A minibinder against a Mur ligase C-terminal domain

We start with a 66-residue minibinder set against a Mur ligase C-terminal domain-containing protein from Gammaproteobacteria.

Target sequence: MAAARTGWPQCRLIVVFQPHRYTRTRDCFEDFVQILTQADLLLLTEVYPAGEEPIAGASGKNLSQAIRAHGIIEPIFAITVSELPKLIDHVAQDGDLILILGAGDIGSMAANLPNLLFSCEGTKI

Starting design: MIRYYKVDDYEFWFVNGKVIVYADLEDEPDANLAESIYDDIAEVMKAAGEMKEAIDFDEDEVYYLN

Co-folded model of the target and the binder:
């Protein structure tokens, strides 16, 4: 959807997505593939299970593979949320918009991310 | 520096030339989730653009890109 670029067309959009619950990931799988291709960079994590059992074909890795097969972008897959701050710091550039999507423990990472990025940038010369 | 802005239900952090936004998807119905994500992306991109423009006018005129 091109409308997302109207307000800030020159900025890179980094989407950081943690799928929430295996049943939601299964049910919205194709929709996720379509919508996440809007990102300039996509970081994906494994599904936050929220107490659900794994469902074959509905993992974060499955979603990453399907998005890659779609052929528009190549997602960066992080097994755990704890890997995300370093990956984000490594790929993010001035002017980037980092949109974090999810409902699991990715929210705690998002709350700490401003301080983590500030500390990393503040220690470099 | 870290700057904080709130626009509607979105919280934005401006950190070293980057903008961070978290959108919580827990309460979205599965049937509408894809449309909600599209709308969130569009609204966040619009708000971030307006905030970036306001910051540039109020604080300094440093170019970030060529």
């Amino acid at each position: 959807m091109a409308a997302a670029r109207t307000g800030w067309p020159q900025c890179r959009l980094i989407v950081v997505f943690q799928p929430h619950r295996y049943t939601r990931t299964r049910d919205c799988f194709e929709d996720f593939v379509q919508i996440l291709t809007q990102a300039d960079l996509l970081l994906l994590t494994e599904v936050y299970p929220a107490g659900e059992e794994p469902i074959a074909g509905a993992s974060g890795k499955n979603l990453s593979q399907a998005i890659r097969a779609h052929g528009i972008i190549e997602p960066i897959f992080a097994i755990t949320v704890s890997e995300l701050p370093k990956l984000i710091d490594h790929v993010a550039q001035d002017g980037d918009l980092i949109l974090i999507l999810g409902a699991g423990d990715i929210g705690s990472m998002a709350a700490n991310l401003p301080n983590l990025l500030f500390s990393c940038e503040g220690t470099k010369i | 520096m870290i700057r904080y802005y709130k626009v509607d239900d979105y919280e934005f952090w401006f950190v070293n030339g980057k903008v961070i936004v978290y959108a919580d998807l827990e309460d979205e119905p599965d049937a509408n989730l894809a449309e909600s994500i599209y709308d969130d992306i569009a609204e966040v991109m619009k708000a971030a653009g307006e905030m970036k423009e306001a910051i540039d006018f109020d604080e300094d005129e440093v170019y970030y890109l060529n």

None of these binders has been made or tested; structures and outcomes alike are computed predictions.

The binder's third strand pairs with the target's strand around I98 and I100, extending its sheet through backbone hydrogen bonds. On one side, binder I2, W13, V15 and I20 gather around target P114. On the other, the binder's helix lies across target F32, I35, L97 and L99, while binder D30 forms salt bridges with target R21 and R24. Each trial mutates the binder and is compared with the parent sequence, the best design so far.

Say we engineer M1I+V21L+A48W into the binder. Gain, loss, or no real change in predicted binding? Loss. V21, in the pairing strand, rests against target L99, and helix residue A48 against target W8 and L97. Larger side chains may crowd these places, but the variant cannot be placed reliably, so we cannot tell which mutation is responsible.

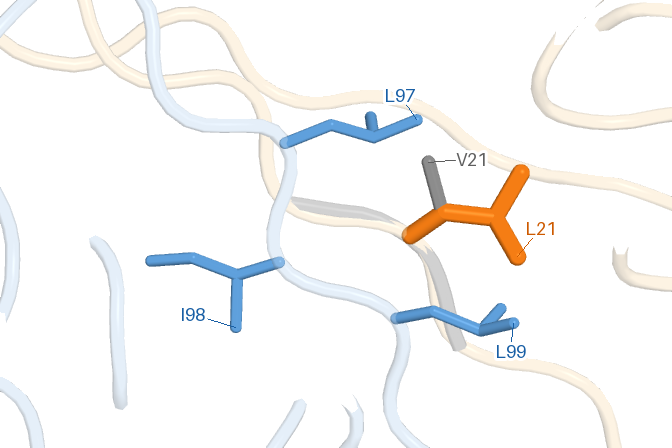
V21L near target L97, I98 and L99, with the old side chain in gray, the new in orange and target residues in blue. Each close-up shows one of several predicted models, with close polar atoms joined by dashes; the text goes by what most predictions agree on, which may be fewer bonds.

Does K18A+E26H+M45E+K46E improve predicted binding? No, it is roughly neutral. Strand residue 18 loses its salt bridges to target D94 and E121. Helix residue 45 gives up hydrophobic contact with target A4, W8 and L13 but gains a salt bridge to target R5. The changes may offset one another, or these contacts may matter little.

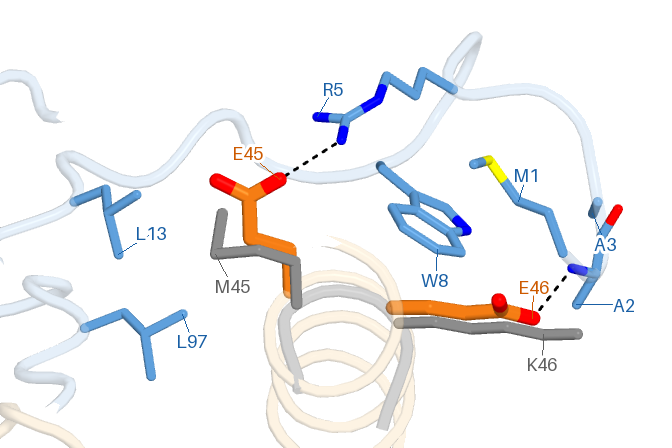
M45E and K46E near target R5, W8, L13 and L97.

Can you check whether M1T+I20H+D24S+M45L is predicted to beat the parent sequence? It is a far poorer binder, with no dependable bound structure. One suspect is I20H: the isoleucine sits among target I98, L113 and P114, greasy surroundings that would ill suit a polar ring. The other mutations, including M45L in the helix, could share the blame.

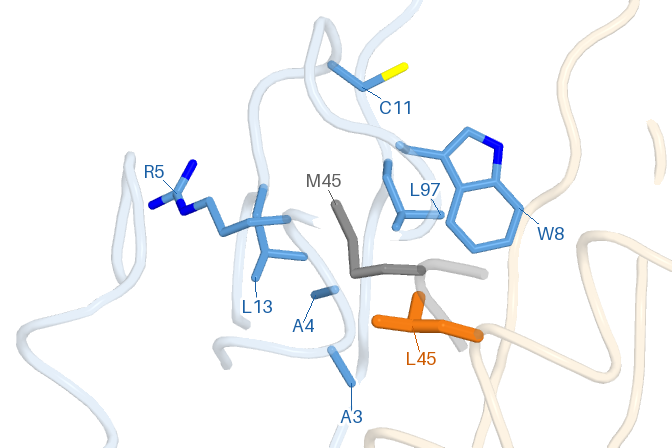
M45L near target A4, W8, L13 and L97.

Which better describes E28I+Y38A, a stronger predicted binder or a weaker one? A stronger one. Loop residue 28 keeps its hydrogen bond to target R24, which needs only the backbone. In the helix, Y38 touches target M1, I35 and Q38; alanine keeps just I35, and binder I41 now reaches target Q38. Removing the ring may let the helix settle, though either mutation could be responsible. Both are carried forward.

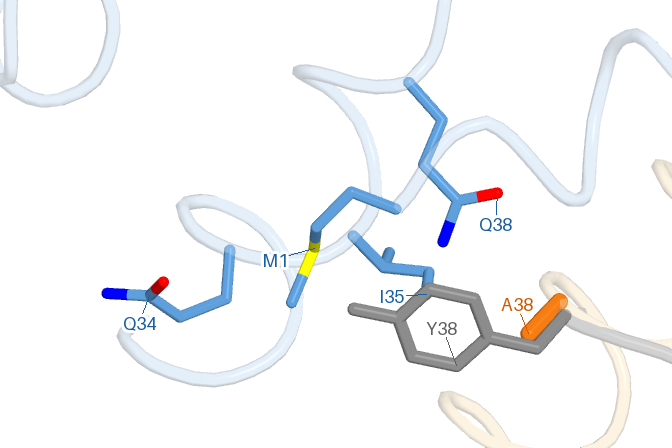
Y38A near target M1, I35 and Q38.

Suppose we introduce M1Q+K18L+E53K. Do we expect gain, loss, or no real change? No real change. Leucine at 18 trades the salt bridge to target D94 for contact with target D96 and I98, apparently an even exchange. Position 1 still only grazes target F118, and 53 stays clear of the target. The parent sequence stands.

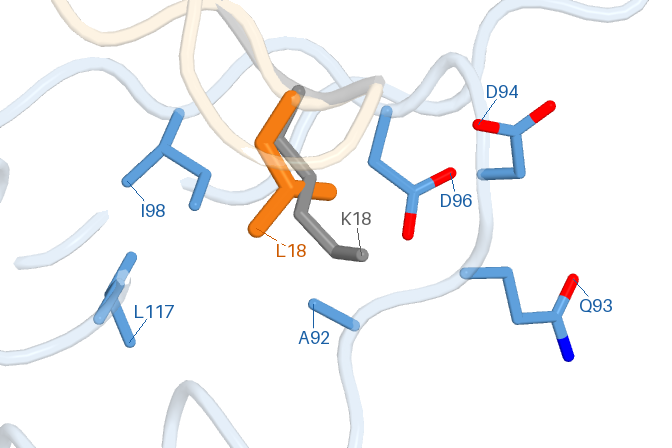
K18L near target A92, D94, D96 and I98.

Does K18L+I41F+M51L+E53K improve binding in the model? Yes. In the helix, I41 touches target L13 and Q38; phenylalanine also reaches target V15, I35 and L99, filling a largely hydrophobic hollow. K18L and E53K were part of the last, neutral trial, and position 51 has no lasting target contact, so I41F is the likeliest cause, although it is not isolated. All four join the parent sequence.

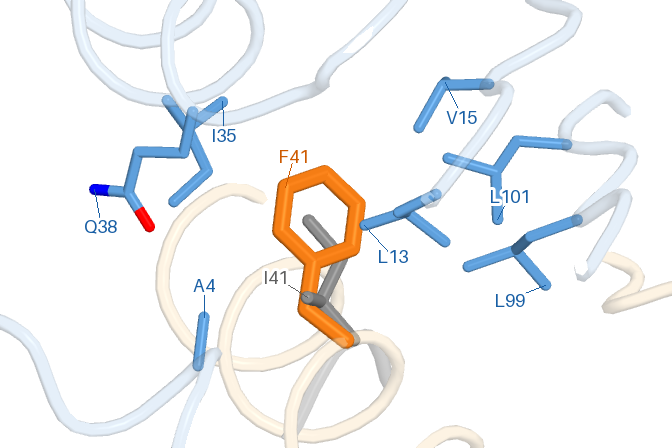
I41F near target L13, V15, I35, Q38 and L99.

Is the E26G+L65N version a better predicted binder? No, they are on par. Loop residue E26 leans on target A103, which glycine merely brushes, and position 65 loses a faint contact with target N115. Neither side chain seems to contribute much.

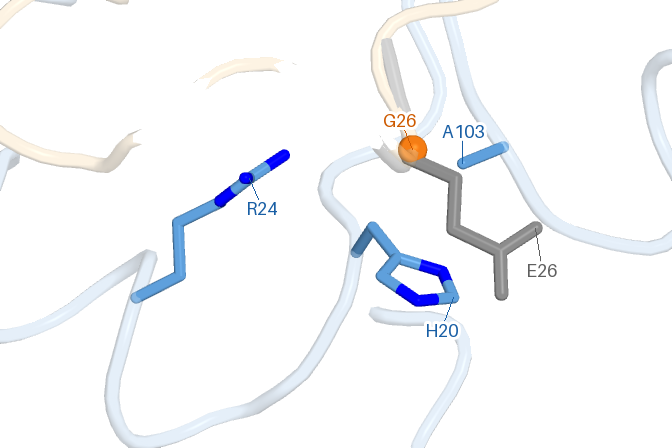
E26G near target H20, R24 and A103.

Would you expect L33P+F41W to bind more strongly or more weakly? Much more weakly, by prediction. Proline at 33 loses leucine's contact with target F32 and, lacking a backbone amide hydrogen, may distort the helix. Tryptophan stays in the hollow, swapping target Q38 for A39, but binder I37 and V44 lose touch with target I35 and L97 respectively. A bent helix or an oversized ring could each explain this.

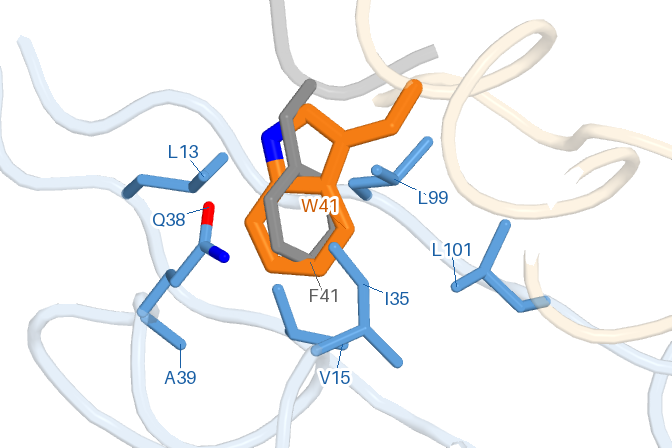
F41W near target L13, V15, I35, A39 and L99.

Say we build in V15I+N16M+Y22H+I37A. What happens to predicted binding? A large loss, and the complex can no longer be modelled with confidence. In the parent sequence, strand residue Y22 lies against target I100, G107 and A110 and hydrogen-bonds to the backbone of target G102, while helix residue I37 covers target F32 and I35. Shrinking both plausibly strips away support, though the mutations at 15 and 16 may also hurt.

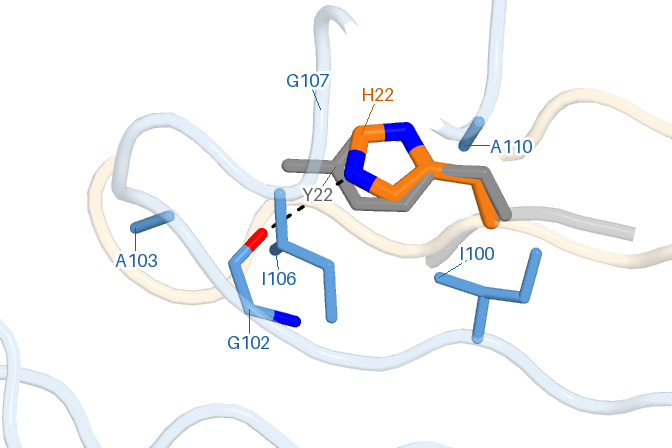
Y22H near target I100, G102, G107 and A110.

Does V19I+A23Q improve predicted binding? No, it is about neutral. Both residues keep their backbone hydrogen bonds to the target's strand. Isoleucine meets target L97 as valine does, and glutamine adds contact with target L101. These positions seem to have some spare room, with little reward for filling it.

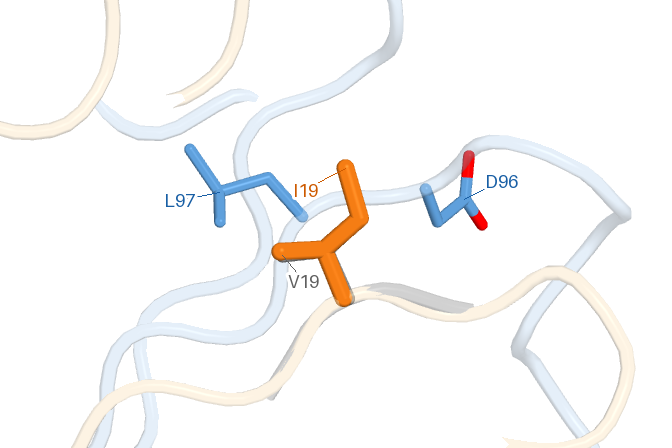
V19I near target D96 and L97.

Would you check L18F+A23R+I37S for me: is it a better binder in the model? No, a much poorer one. Phenylalanine at 18 loses target D96 and I98, arginine at 23 loses the backbone bond to target G102, and serine at 37 loses target F32. This is another poor result with a small residue at 37, which suggests hydrophobic bulk matters there without proving it.

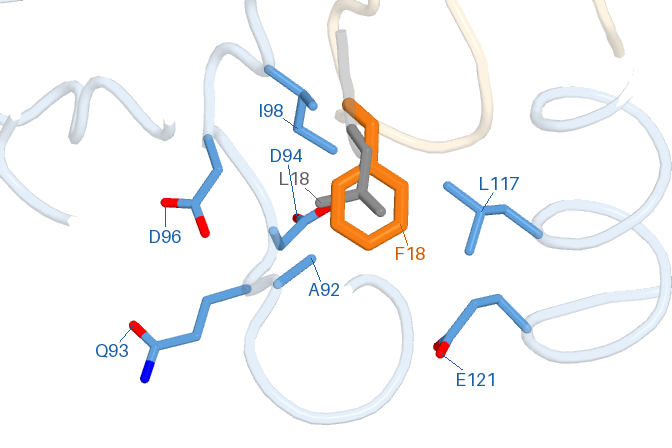
L18F near target A92, Q93, D96 and I98.

Which describes M1Q+A47L+K52R, a stronger or a weaker predicted binder? A stronger one, though the mutated residues' contacts do not explain why. Q1 only skims target F118, helix residue L47 has no lasting contact, and R52 loses lysine's contact with target W8. Elsewhere, binder W13, V21 and V44 gain target A111, L97 and L99 respectively, while binder M45 loses target L13 and L97. The effect may be indirect. All three mutations are kept.

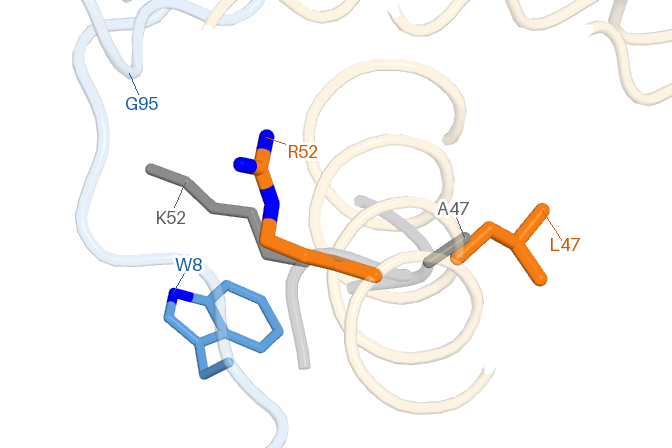
K52R and A47L near target W8 and G95.

Now put in N16R+E50K. Gain, loss, or no real change in computed binding? No real change. Loop residue N16 hardly reaches the target, whereas arginine forms a salt bridge with target D89 and hydrogen-bonds to the backbone of target L117. Position 50 stays off the interface. Exposed polar contacts compete with water, which may be why these bring no benefit.

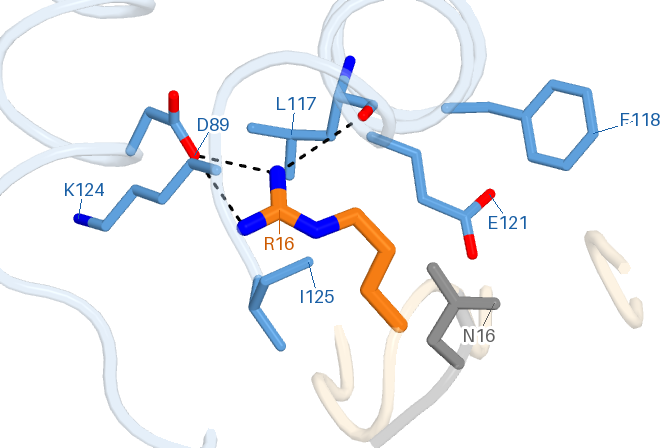
N16R near target D89, L117 and E121.

Is D40S+V44A expected to improve binding? No, it is roughly neutral. Both positions are in the helix. Residue 40 only grazes target L99 and L101 either way, and alanine at 44 keeps target L99 while losing L97. The valine appears dispensable, but we retain the parent sequence.

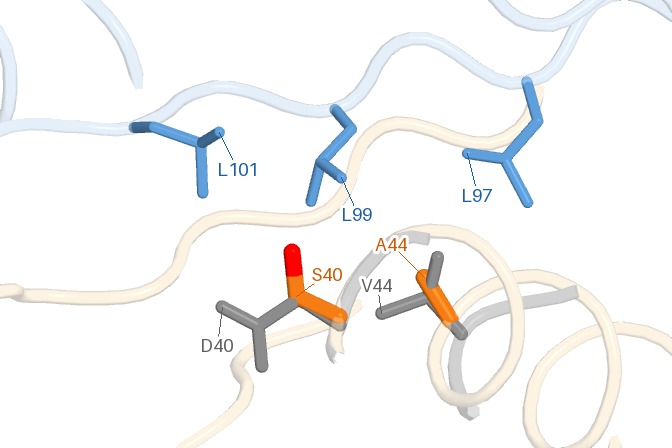
V44A and D40S near target L97, L99 and L101.

Is the N16R+V44A+A54I version predicted to be the better binder? No, the two are on par. Arginine again pairs with target D89, but also comes near the like charge of target K124. Alanine at 44 loosens its hold on target L97 and L99, and position 54 makes no lasting contact. This agrees with the earlier trials at 16 and 44.

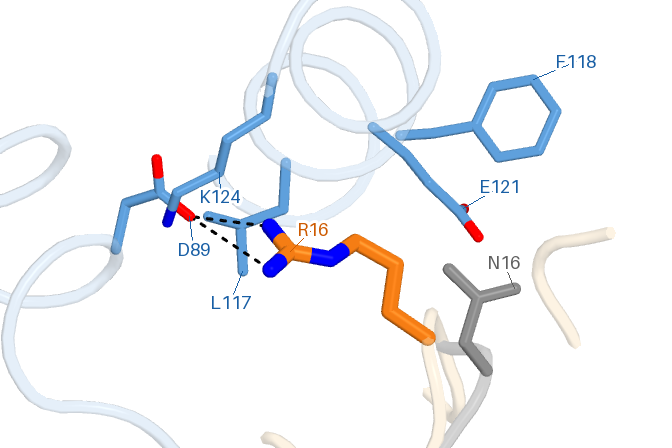
N16R near target D89, L117 and K124.

Is V21I+E26D+D40N+A42S stronger or weaker in the prediction? Far weaker. Isoleucine keeps valine's contacts, D26 gains a hydrogen bond to target H20, and positions 40 and 42 scarcely meet the target. However, binder L25 loses its backbone bond and side-chain contact with target G102. Extra bulk at 21 or a reshaped loop might be responsible, but the contacts do not settle it.

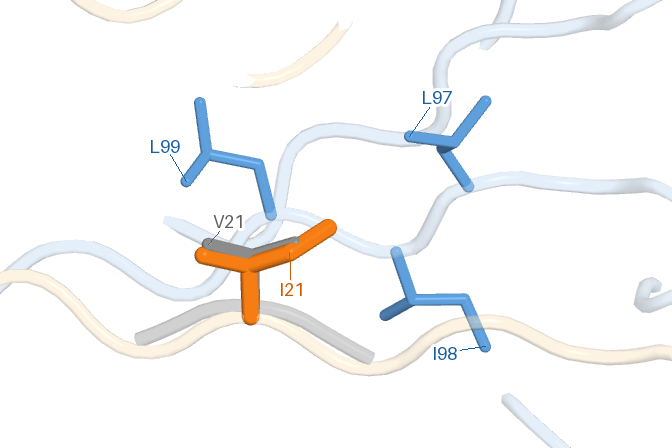
V21I near target L97, I98 and L99.

Say we engineer in V15M+V21T+A23D. Predicted gain, loss, or no real change? A large loss, and the binder shifts on the target. Threonine at 21 loses target L97 and L99 and the backbone bond to target I98, aspartate at 23 loses its bond to target I100, and the binder's M15 lets go of target F118. Polar groups facing a hydrophobic surface probably help unzip the strand pairing, though no single mutation can be blamed.

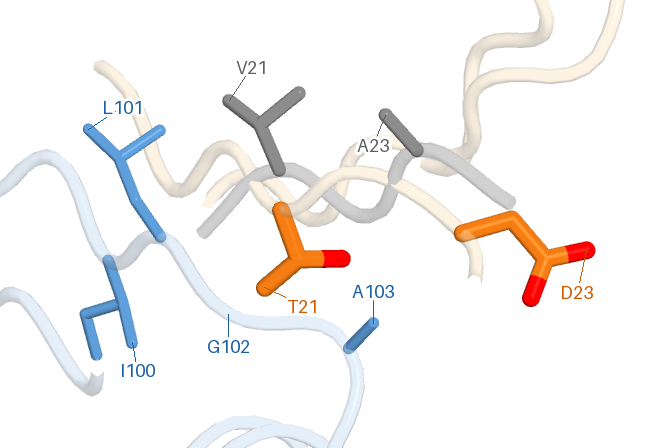
V21T and A23D near target I100, L101, G102 and A103, with the old binder laid onto the new pose.

The best design overall is therefore the parent sequence from the twelfth trial, carrying M1Q+K18L+E28I+Y38A+I41F+A47L+M51L+K52R+E53K. It is predicted to bind far better than the starting design, with a confidently modelled interface.

Final design: QIRYYKVDDYEFWFVNGLVIVYADLEDIPDANLAESIADDFAEVMKLAGELRKAIDFDEDEVYYLN

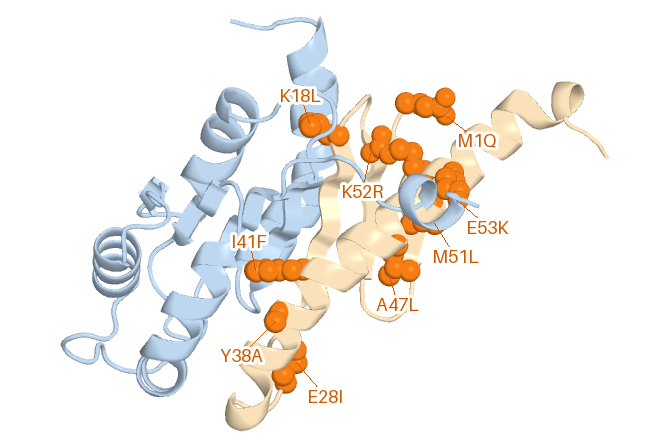
The whole final complex, with the target pale blue, the binder pale orange and side chains that differ from the start as orange spheres.

So what does this target want? The predictions favor an intact pairing strand along target D96 to G102, with binder I20 against target I98, L113 and P114, valine at 21 over target L97 and L99, and Y22 reaching target G102 and A110. Every variant that changes binder position 20, 21 or 22 fares worse, although always alongside other mutations. Binder I2, W13 and V15 supply hydrophobic cover around target P114.

In the helix, the predictions favor hydrophobic L33 and I37 against target F32, a small residue at 38, and phenylalanine at 41 in the hollow lined by target L13, V15, I35 and L99. Binder D30 keeps its salt bridges with target R21 and R24, while salt bridges from binder positions 16, 18 and 45 show no clear benefit.

The same predictions, all from combined mutations, caution against polar residues at binder positions 20 and 21, extra bulk at 21, charge at 23, proline at 33, small side chains at 37 and tryptophan at 41.